Designing an antibody Fv against ribosomal protein bL9

This site asks a binder to handle charged and nonpolar chemistry side by side. It lies on the large ribosomal subunit protein bL9 from Chloroflexota, where helices and an adjoining loop mix acidic, basic and small or aliphatic side chains. Covering the nonpolar patches takes water away from nearby polar groups, which then need new partners. All structures and outcomes here are computed predictions, and none comes from an experiment.

Target sequence: MKVLLLQDVEHLGKAGEIKDVSGGFGRNYLLPKGFAVLATKSQVKQAEERLAAQRRKAEAARKEAEALAARLAELTLTFTVKVGEQDRLYGSVTNADIAAKLHEVAGIEIDRRKIGLEDPIKRTGEYEVPVELMSGVSSTLKVVVVGE

Starting design: VH: DVQLQESGPSLVKPSQTLSLTCSVTGDLFGYYSYSWIRKFPGNRLEYMGYVGRDGSATYNPSLKSRISITRDTSKNQYYLDLNSVTTEDTATYYCANKVLDYWGQGTLVTVSA VL: DIVLTQSPATLSVTPGNSVSLSCRASQSVSDNLHWYQQKSHESPRLLIKAVKTLNSGIPSRFSGSGSGTDFTLSINSVETEDFGMYFCQQSSSKHTTFGGGTKLEIK

Predicted starting complex, target first:
């Protein structure tokens, strides 16, 4: 039998979901306890439409992230900093600094923890820094650090 | 592609609050920060401010006492509230992303008794 | 606030001729200077970012130059679709500002 859950049911589902359950479990537990009601054909159709909409939204979000990844790959983030001997910075360029520069240059807000800089940059040079936008979608930022 | 659309009243009375909505498509994760700009009669552009992903806002100092820019992440909507308007606030209002490379179509708001 | 002064206020040109539009900042904005076009009944369109980088889809007859406080937008061989308003915009300070604009019109 198909039921619409009125509340979260442990090991079964969340409120608003439609589940196919044994007739005994539905009639003797879920329905009498008020945890669920019999799902109508209309309610089943609405649940299927909600799931399809969620899948379309997830695919749209992935396409948007892929487009953003392509845009990020075209950027160059330049840091002009004080340097000492042998091209060493007096400080460093961190993933937080990269996130702040990206927001300044492109208006894009990325969590600094998604910027794959294992160690702060301590020398001048050109660096390719990975950025994860979502699961399975990444880009590479070109970071250029130069002396004053 | 990110697309923006302004909505709200076209006529507001003096001393009231002007309230506009920016609806955004193409940025489901909310990667961008969004801003409001207005264009006065006579073609002068004024940057009003922006709101970040965390809901913090930065405002034009000349408007700071009467402006609020907010967001609803679940709706991908961004809001402008401008208090105590006068006829000098008559302008076309635009929303855009923070670096101003995506713009809405603009909405004319007239402030008149 | 950083004041951007654009000159001339109006520029009349015959199609096919080249023009230059000036933007002067009250203090250095480094390379944080951008150019926009706005035609009648349209939204502003980003033409050039960071002084000289053409935005995607912008014709190569547009170019930008300058640094610090003095900036120029050049249009080589003006076409009829180029008439309208042109604005410079700085992003160097927390408070973004626009120039007063230059109207490009047919002579």
């Amino acid at each position: 039998m198909k039921v619409l859950l009125l509340q979260d049911v442990e090991h079964l589902g969340k409120a608003g979901e439609i589940k196919d359950v044994s007739g005994g479990f539905g009639r003797n537990y879920l329905l009498p306890k008020g945890f669920a009601v019999l799902a109508t054909k209309s309610q089943v159709k609405q649940a299927e439409e909600r799931l399809a909409a969620q899948r379309r939204k997830a695919e749209a979000a992935r396409k948007e992230a892929e487009a953003l990844a392509a845009r990020l790959a075209e950027l160059t983030l330049t840091f002009t900093v004080k340097v000492g001997e042998q091209d060493r910075l007096y400080g460093s360029v961190t993933n937080a600094d990269i996130a702040a520069k990206l927001h300044e240059v492109a208006g894009i807000e990325i969590d600094r923890r998604k910027i794959g800089l294992e160690d702060p940059i301590k020398r001048t040079g050109e660096y390719e820094v990975p950025v994860e936008l979502m699961s399975g979608v990444s880009s590479t930022l070109k970071v250029v650090v130069v002396g004053e | 592609d990110v697309q923006l659309q302004e909505s709200g009243p076209s006529l507001v009375k003096p001393s009231q609050t002007l309230s506009l909505t920016c609806s955004v498509t193409g940025d489901l994760f909310g990667y961008y920060s969004y801003s409001w700009i207005r264009k006065f009669p006579g073609n002068r552009l004024e940057y009003m401010g922006y709101v970040g992903r965390d809901g913090s806002a930065t405002y034009n100092p000349s408007l700071k006492s009467r402006i609020s820019i907010t967001r609803d992440t679940s709706k991908n909507q961004y809001y402008l509230d401008l208090n105590s308007v006068t006829t000098e606030d008559t302008a076309t209002y635009y929303c855009a992303n923070k670096v101003l490379d995506y713009w809405g179509q603009g909405t004319l708001v007239t402030v008149s008794a | 606030d950083i004041v951007l002064t654009q000159s001339p206020a109006t520029l009349s040109v015959t199609p096919g001729n080249s023009v230059s539009l000036s933007c002067r900042a009250s203090q250095s904005v480094s390379d944080n200077l951008h150019w926009y076009q706005q035609k009648s009944h349209e939204s502003p369109r980003l033409l050039i970012k960071a002084v000289k980088t053409l935005n995607s889809g912008i014709p190569s007859r547009f170019s930008g130059s300058g640094s610090g406080t003095d900036f120029t937008l050049s249009i080589n061989s003006v076409e009829t679709e180029d008439f309208g308003m042109y604005f410079c915009q700085q992003s160097s300070s927390k408070h973004t500002t626009f120039g007063g604009g230059t109207k490009l019109e047919i002579k």

Binder residues are marked VH or VL and numbered sequentially along each chain, without an antibody numbering scheme. Residues with no chain label belong to the target.

At the start, VH makes the main contacts. Its CDR-H1 runs from the helix bearing Glu64, Leu68 and Arg71 to the loop of Gly107, Ile108 and Glu109. CDR-H2 meets His103 and Glu109, while CDR-H3 reaches His103, Ala106, Gly107 and Arg71. Each round alters the current lead, the best design so far, and is compared with it.

Round 1. VH Tyr32Leu, in CDR-H1, is predicted to impair binding. The tyrosine hydrogen-bonds to Arg71 and rests against both Arg71 and Ile108. Leucine, with no ring or hydroxyl, keeps only the Ile108 contact, and VH Lys98 also loses touch with Gly107. These losses may contribute, though one substitution cannot show that any is essential. The starting design remains the current lead.

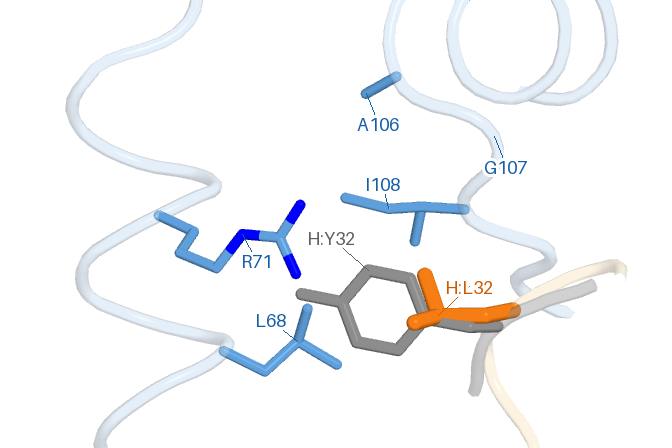
VH Tyr32Leu near target Arg71 and Ile108, with the old side chain in gray, the new one in orange and target residues in blue. In every panel, a dashed line is a polar contact in that particular model; a bond that most other predictions lack is treated as absent in the text.

Round 2. With VH Tyr31Gln, also in CDR-H1, the design ranks far lower. The tyrosine lies against Leu68, Ile110 and Leu133, hydrogen-bonds to the Leu133 backbone, and pairs its own main chain with that of Glu109. The glutamine variant cannot be placed reliably on the target. A flexible, polar amide is plausibly a poor substitute for a broad ring among these nonpolar side chains, and VH Tyr31 stays.

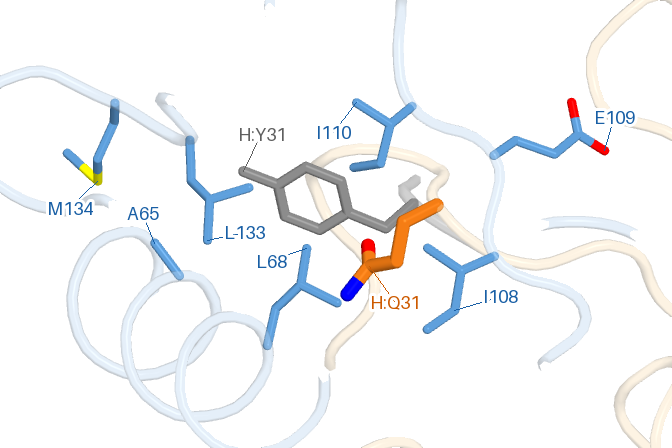
VH Tyr31Gln with target Leu68, Glu109, Ile110 and Leu133.

Round 3. VH Ser33Thr, in CDR-H1, makes the modelled interaction stronger. Both residues hydrogen-bond to His103 and Glu109 and make a main-chain bond with Gly107. The differences appear earlier in the loop: VH Leu28 leaves Ala60 and Ala61 for Ala67 and Leu68, and VH Asp27 trades its backbone bond to Glu64 for contact with Ala67. Threonine keeps the hydroxyl and adds a methyl branch, which may restrict the loop and favor this seating. The change is carried forward.

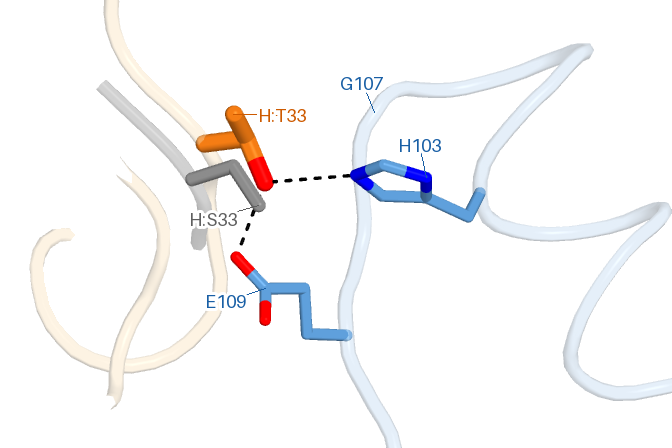
VH Ser33Thr with target His103, Gly107 and Glu109.

Round 4. Together, VH Asp27Lys and VH Thr33Asn leave the design much less likely to bind, by the model. In the current lead, VH Asp27 touches Ala67 and VH Thr33 bonds to His103, Gly107 and Glu109. The variant has no dependable bound structure. One change reverses a charge and the other replaces a hydroxyl with a longer amide, so either or both could be responsible. Neither is kept.

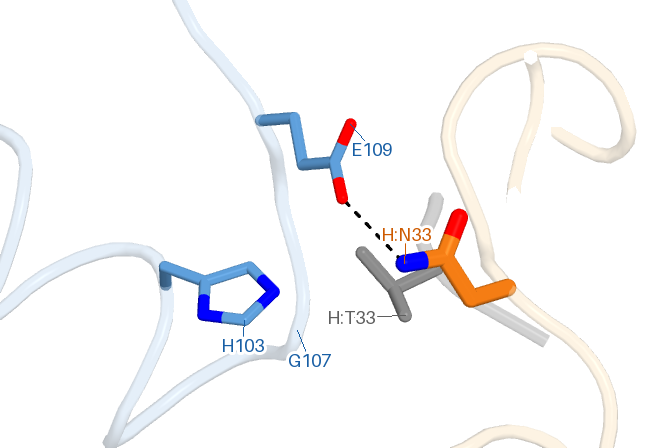
VH Thr33Asn with target His103, Gly107 and Glu109.

Round 5. VH Arg53Tyr, in CDR-H2, is predicted to impair binding severely. The arginine lies along Glu109, bonding to it through its own backbone and also reaching the glutamate's backbone. With tyrosine, the model finds no convincing arrangement of the complex. A flexible, positive side chain probably suits this acidic spot better than a rigid, neutral ring, and the arginine is retained.

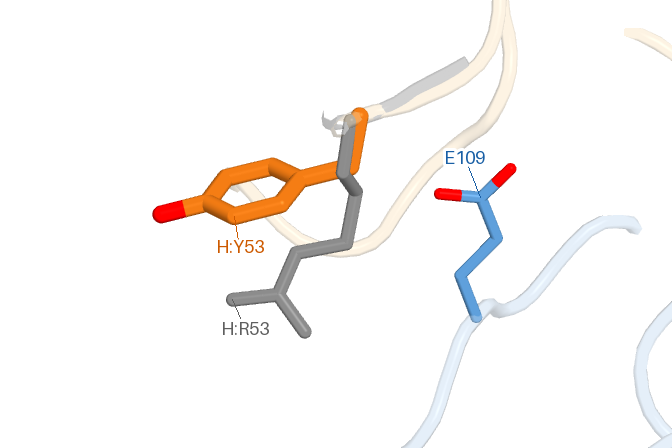
VH Arg53Tyr with target Glu109.

Round 6. The design ranks higher with VH Lys98Tyr, in CDR-H3. In the current lead the lysine leans on His103, whereas tyrosine covers both His103 and Gly107. VH Leu28 also picks up contact with Glu64. Glycine has no side chain and leaves the backbone exposed, so a broad, flat ring may cover this surface better than a thin, charged chain. This variant becomes the current lead.

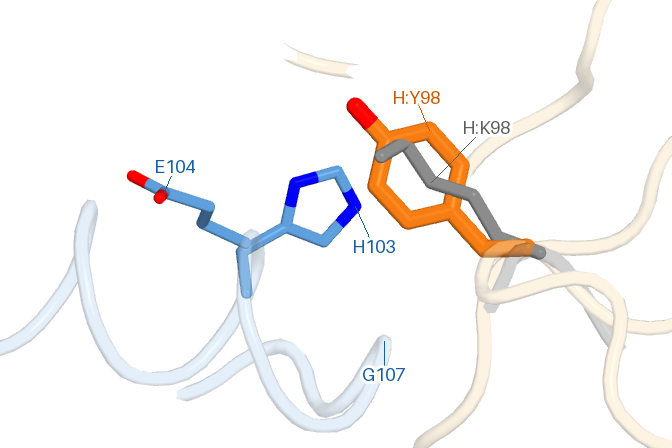
VH Lys98Tyr with target His103, Glu104 and Gly107.

Round 7. VH Gly30Arg in CDR-H1 and VL Asn32Lys in CDR-L1 are jointly predicted to improve binding. The glycine offers Glu64 a backbone hydrogen bond, while the arginine forms a salt bridge with it. The asparagine only grazes Glu104, but the longer lysine lies against it and also forms a salt bridge. VH Leu28 gains contact with Arg71 as well. Matching positive charges to these glutamates is a likely explanation, although the benefit cannot be divided between the changes. Both are carried forward.

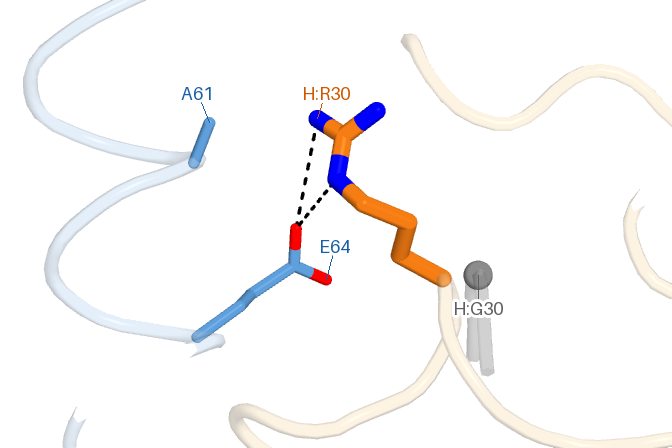
VH Gly30Arg with target Ala61 and Glu64.

Round 8. The modelled interaction gets weaker with VH Phe29Leu, in CDR-H1. The phenylalanine, which sat against Ala61 and Met134 at the start, now just brushes Glu64. The leucine variant makes a backbone hydrogen bond to Glu64, so the contacts do not explain the decline. The ring may help support the loop's shape, and it stays.

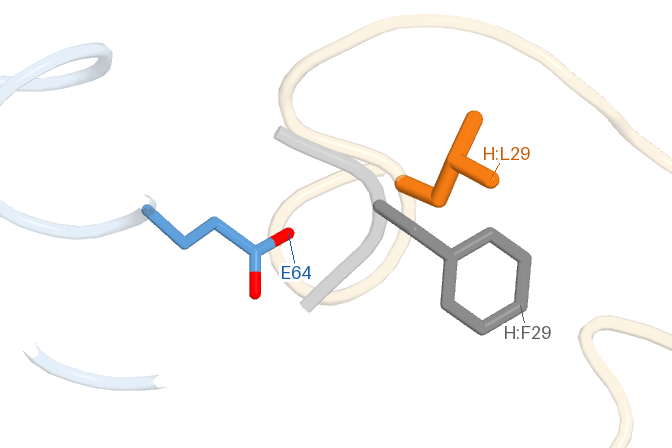
VH Phe29Leu with target Glu64.

Round 9. VH Tyr32Val leaves the ranking about the same. Here the tyrosine hydrogen-bonds to Arg71 and sits against Gly107 and Ile108, while valine makes only glancing contact with Gly107 and Glu109. The Arg71 bond thus appears dispensable in this design, which cautions against blaming its loss alone for round 1. The contacts do not show why valine is tolerated where leucine is not, and the two are tested in different backgrounds. The current lead keeps its tyrosine.

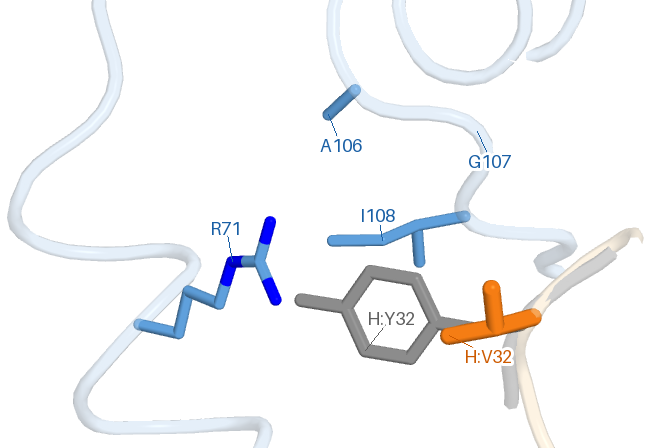
VH Tyr32Val with target Arg71, Gly107 and Ile108.

Round 10. By the model, VH Phe29Arg is far less likely to bind. The phenylalanine scarcely meets Glu64, yet the arginine variant yields no trustworthy complex. A nearby glutamate is evidently not enough to make a positive charge useful. With round 8, this suggests a structural role for the ring that neither leucine nor arginine fills. The change is dropped.

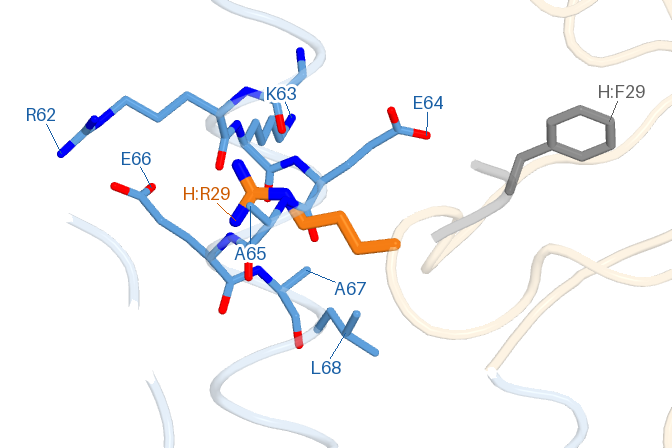
VH Phe29Arg, laid onto the earlier design's pose, with the target stretch from Ala61 to Leu68, including Glu64.

Round 11. VH Tyr98His ranks lower. Histidine touches His103 and Gly107 just as tyrosine does, but VH Asp54 now sits close to Glu109, bringing negative charges together. That repulsion, or less complete coverage by a smaller and more polar ring, could account for the result. Tyrosine, preferred to both lysine and histidine, remains.

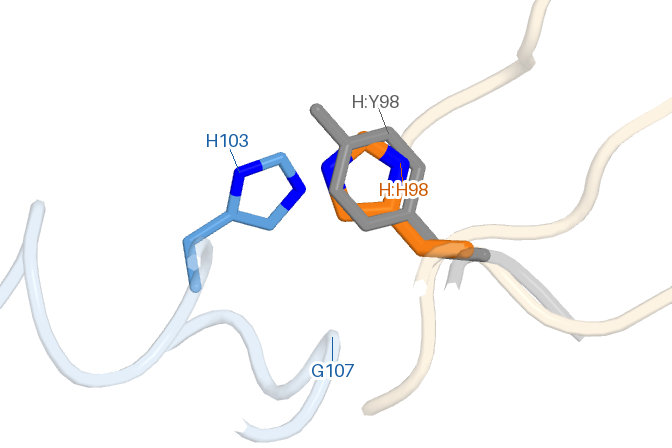
VH Tyr98His with target His103 and Gly107.

Round 12. VH Gly52Pro, in CDR-H2, makes little difference to predicted binding. Either residue only skims Glu109. The neighboring VH Arg53 loses its hydrogen bond to the Glu109 backbone, so that bond alone is unlikely to explain the preference for arginine in round 5. The loop seems to accept a stiffer residue without net benefit, and the current lead is unchanged.

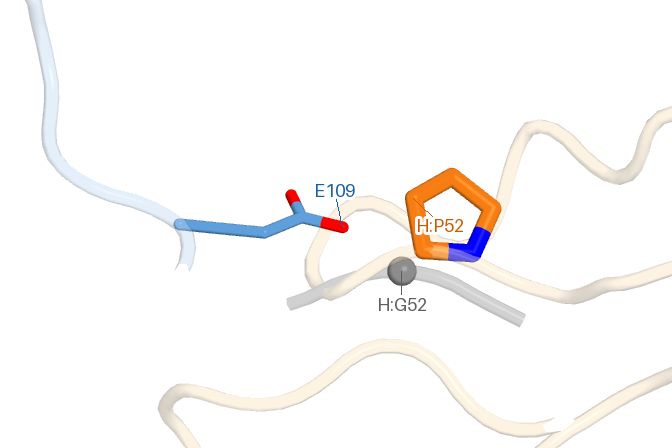
VH Gly52Pro with target Glu109.

Round 13. Combining VH Thr33His with VH Val99Met, in CDR-H3, makes the modelled interaction much weaker. The threonine bonds to His103, Gly107 and Glu109, and the valine fits against Val105 and Ala106. No reliable binding geometry emerges for the variant. Both replacements are larger and could crowd the site. As in round 4, a bulkier residue at VH position 33 comes with a second change, so its own effect is unknown. Both changes are discarded.

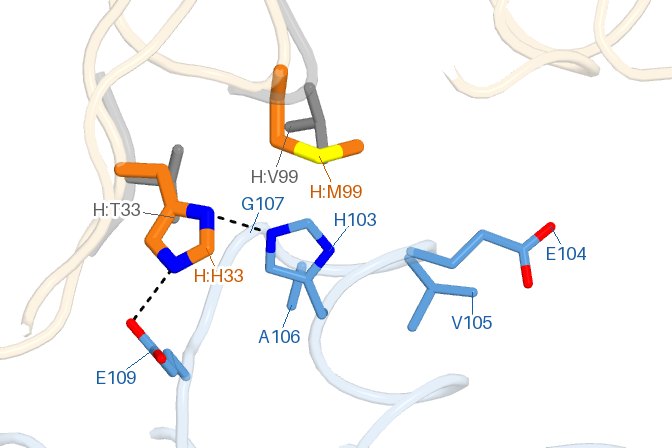
VH Val99Met and VH Thr33His with target His103, Val105, Ala106, Gly107 and Glu109.

Round 14. With VH Tyr31Phe and VH Tyr32Glu, the design ranks far lower. Phenylalanine keeps the contacts with Glu64 and Leu68 and the main-chain bond to Glu109, but loses Ala65. Glutamate turns the hydrogen bond with Arg71 into a salt bridge while giving up Gly107 and Ile108. Elsewhere, VH Asp54 approaches Glu109, and VH Arg53 loses its bond to the Glu109 backbone. Reduced packing and added negative charge at a glutamate-rich site may outweigh the salt bridge, but neither change can be singled out. Neither is adopted.

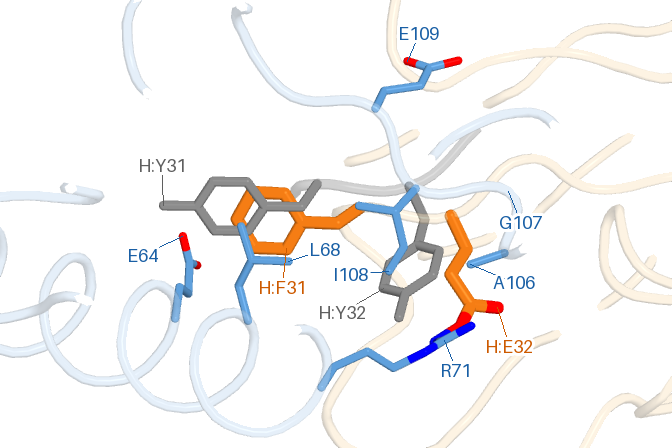
VH Tyr31Phe and VH Tyr32Glu with target Glu64, Leu68, Arg71, Gly107, Ile108 and Glu109.

The best design overall comes from round 7 and carries VH Gly30Arg, VH Ser33Thr, VH Lys98Tyr and VL Asn32Lys. It ranks far above the start, and the model is confident about its interface.

Final design: VH: DVQLQESGPSLVKPSQTLSLTCSVTGDLFRYYTYSWIRKFPGNRLEYMGYVGRDGSATYNPSLKSRISITRDTSKNQYYLDLNSVTTEDTATYYCANYVLDYWGQGTLVTVSA VL: DIVLTQSPATLSVTPGNSVSLSCRASQSVSDKLHWYQQKSHESPRLLIKAVKTLNSGIPSRFSGSGSGTDFTLSINSVETEDFGMYFCQQSSSKHTTFGGGTKLEIK

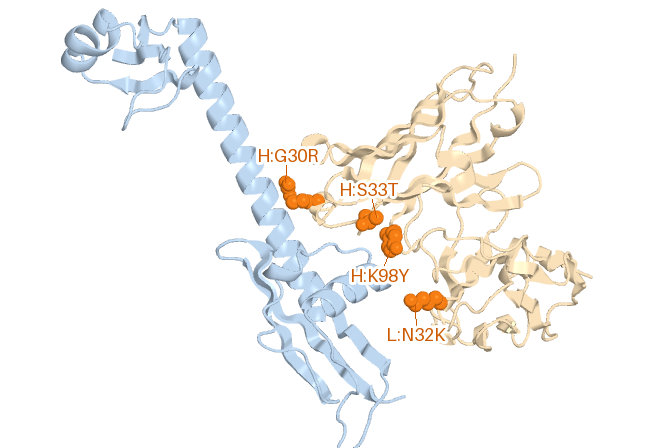
The whole final complex, with the target in pale blue, the binder in pale orange and side chains that differ from the start as orange spheres.

Against this target, the predictions favor nonpolar coverage flanked by positive charges. CDR-H1 carries much of the interface: VH Leu28 lies on Ala67, Leu68 and Arg71, the ring of VH Tyr31 covers Glu64, Ala65 and Leu68, and the compact, hydroxyl-bearing VH Thr33 bonds to His103 and Glu109. The main chains of VH Tyr31 and VH Thr33 also pair with the target's loop. In CDR-H3, a broad ring at VH position 98 suits His103 and Gly107, with VH Val99 against Val105 and Ala106. Long basic side chains meet the glutamates: VH Arg53 at Glu109 and, supported only as a pair, VH Arg30 at Glu64 and VL Lys32 at Glu104.

The predictions also favor keeping VH Phe29 despite its slight contact, while VH position 32 tolerates valine and VH position 52 tolerates proline. They argue against a polar amide at VH position 31, leucine at VH position 32 and tyrosine at VH position 53. More tentatively, they discourage larger side chains at VH positions 33 and 99, and arrangements that bring an acidic residue close to Glu109.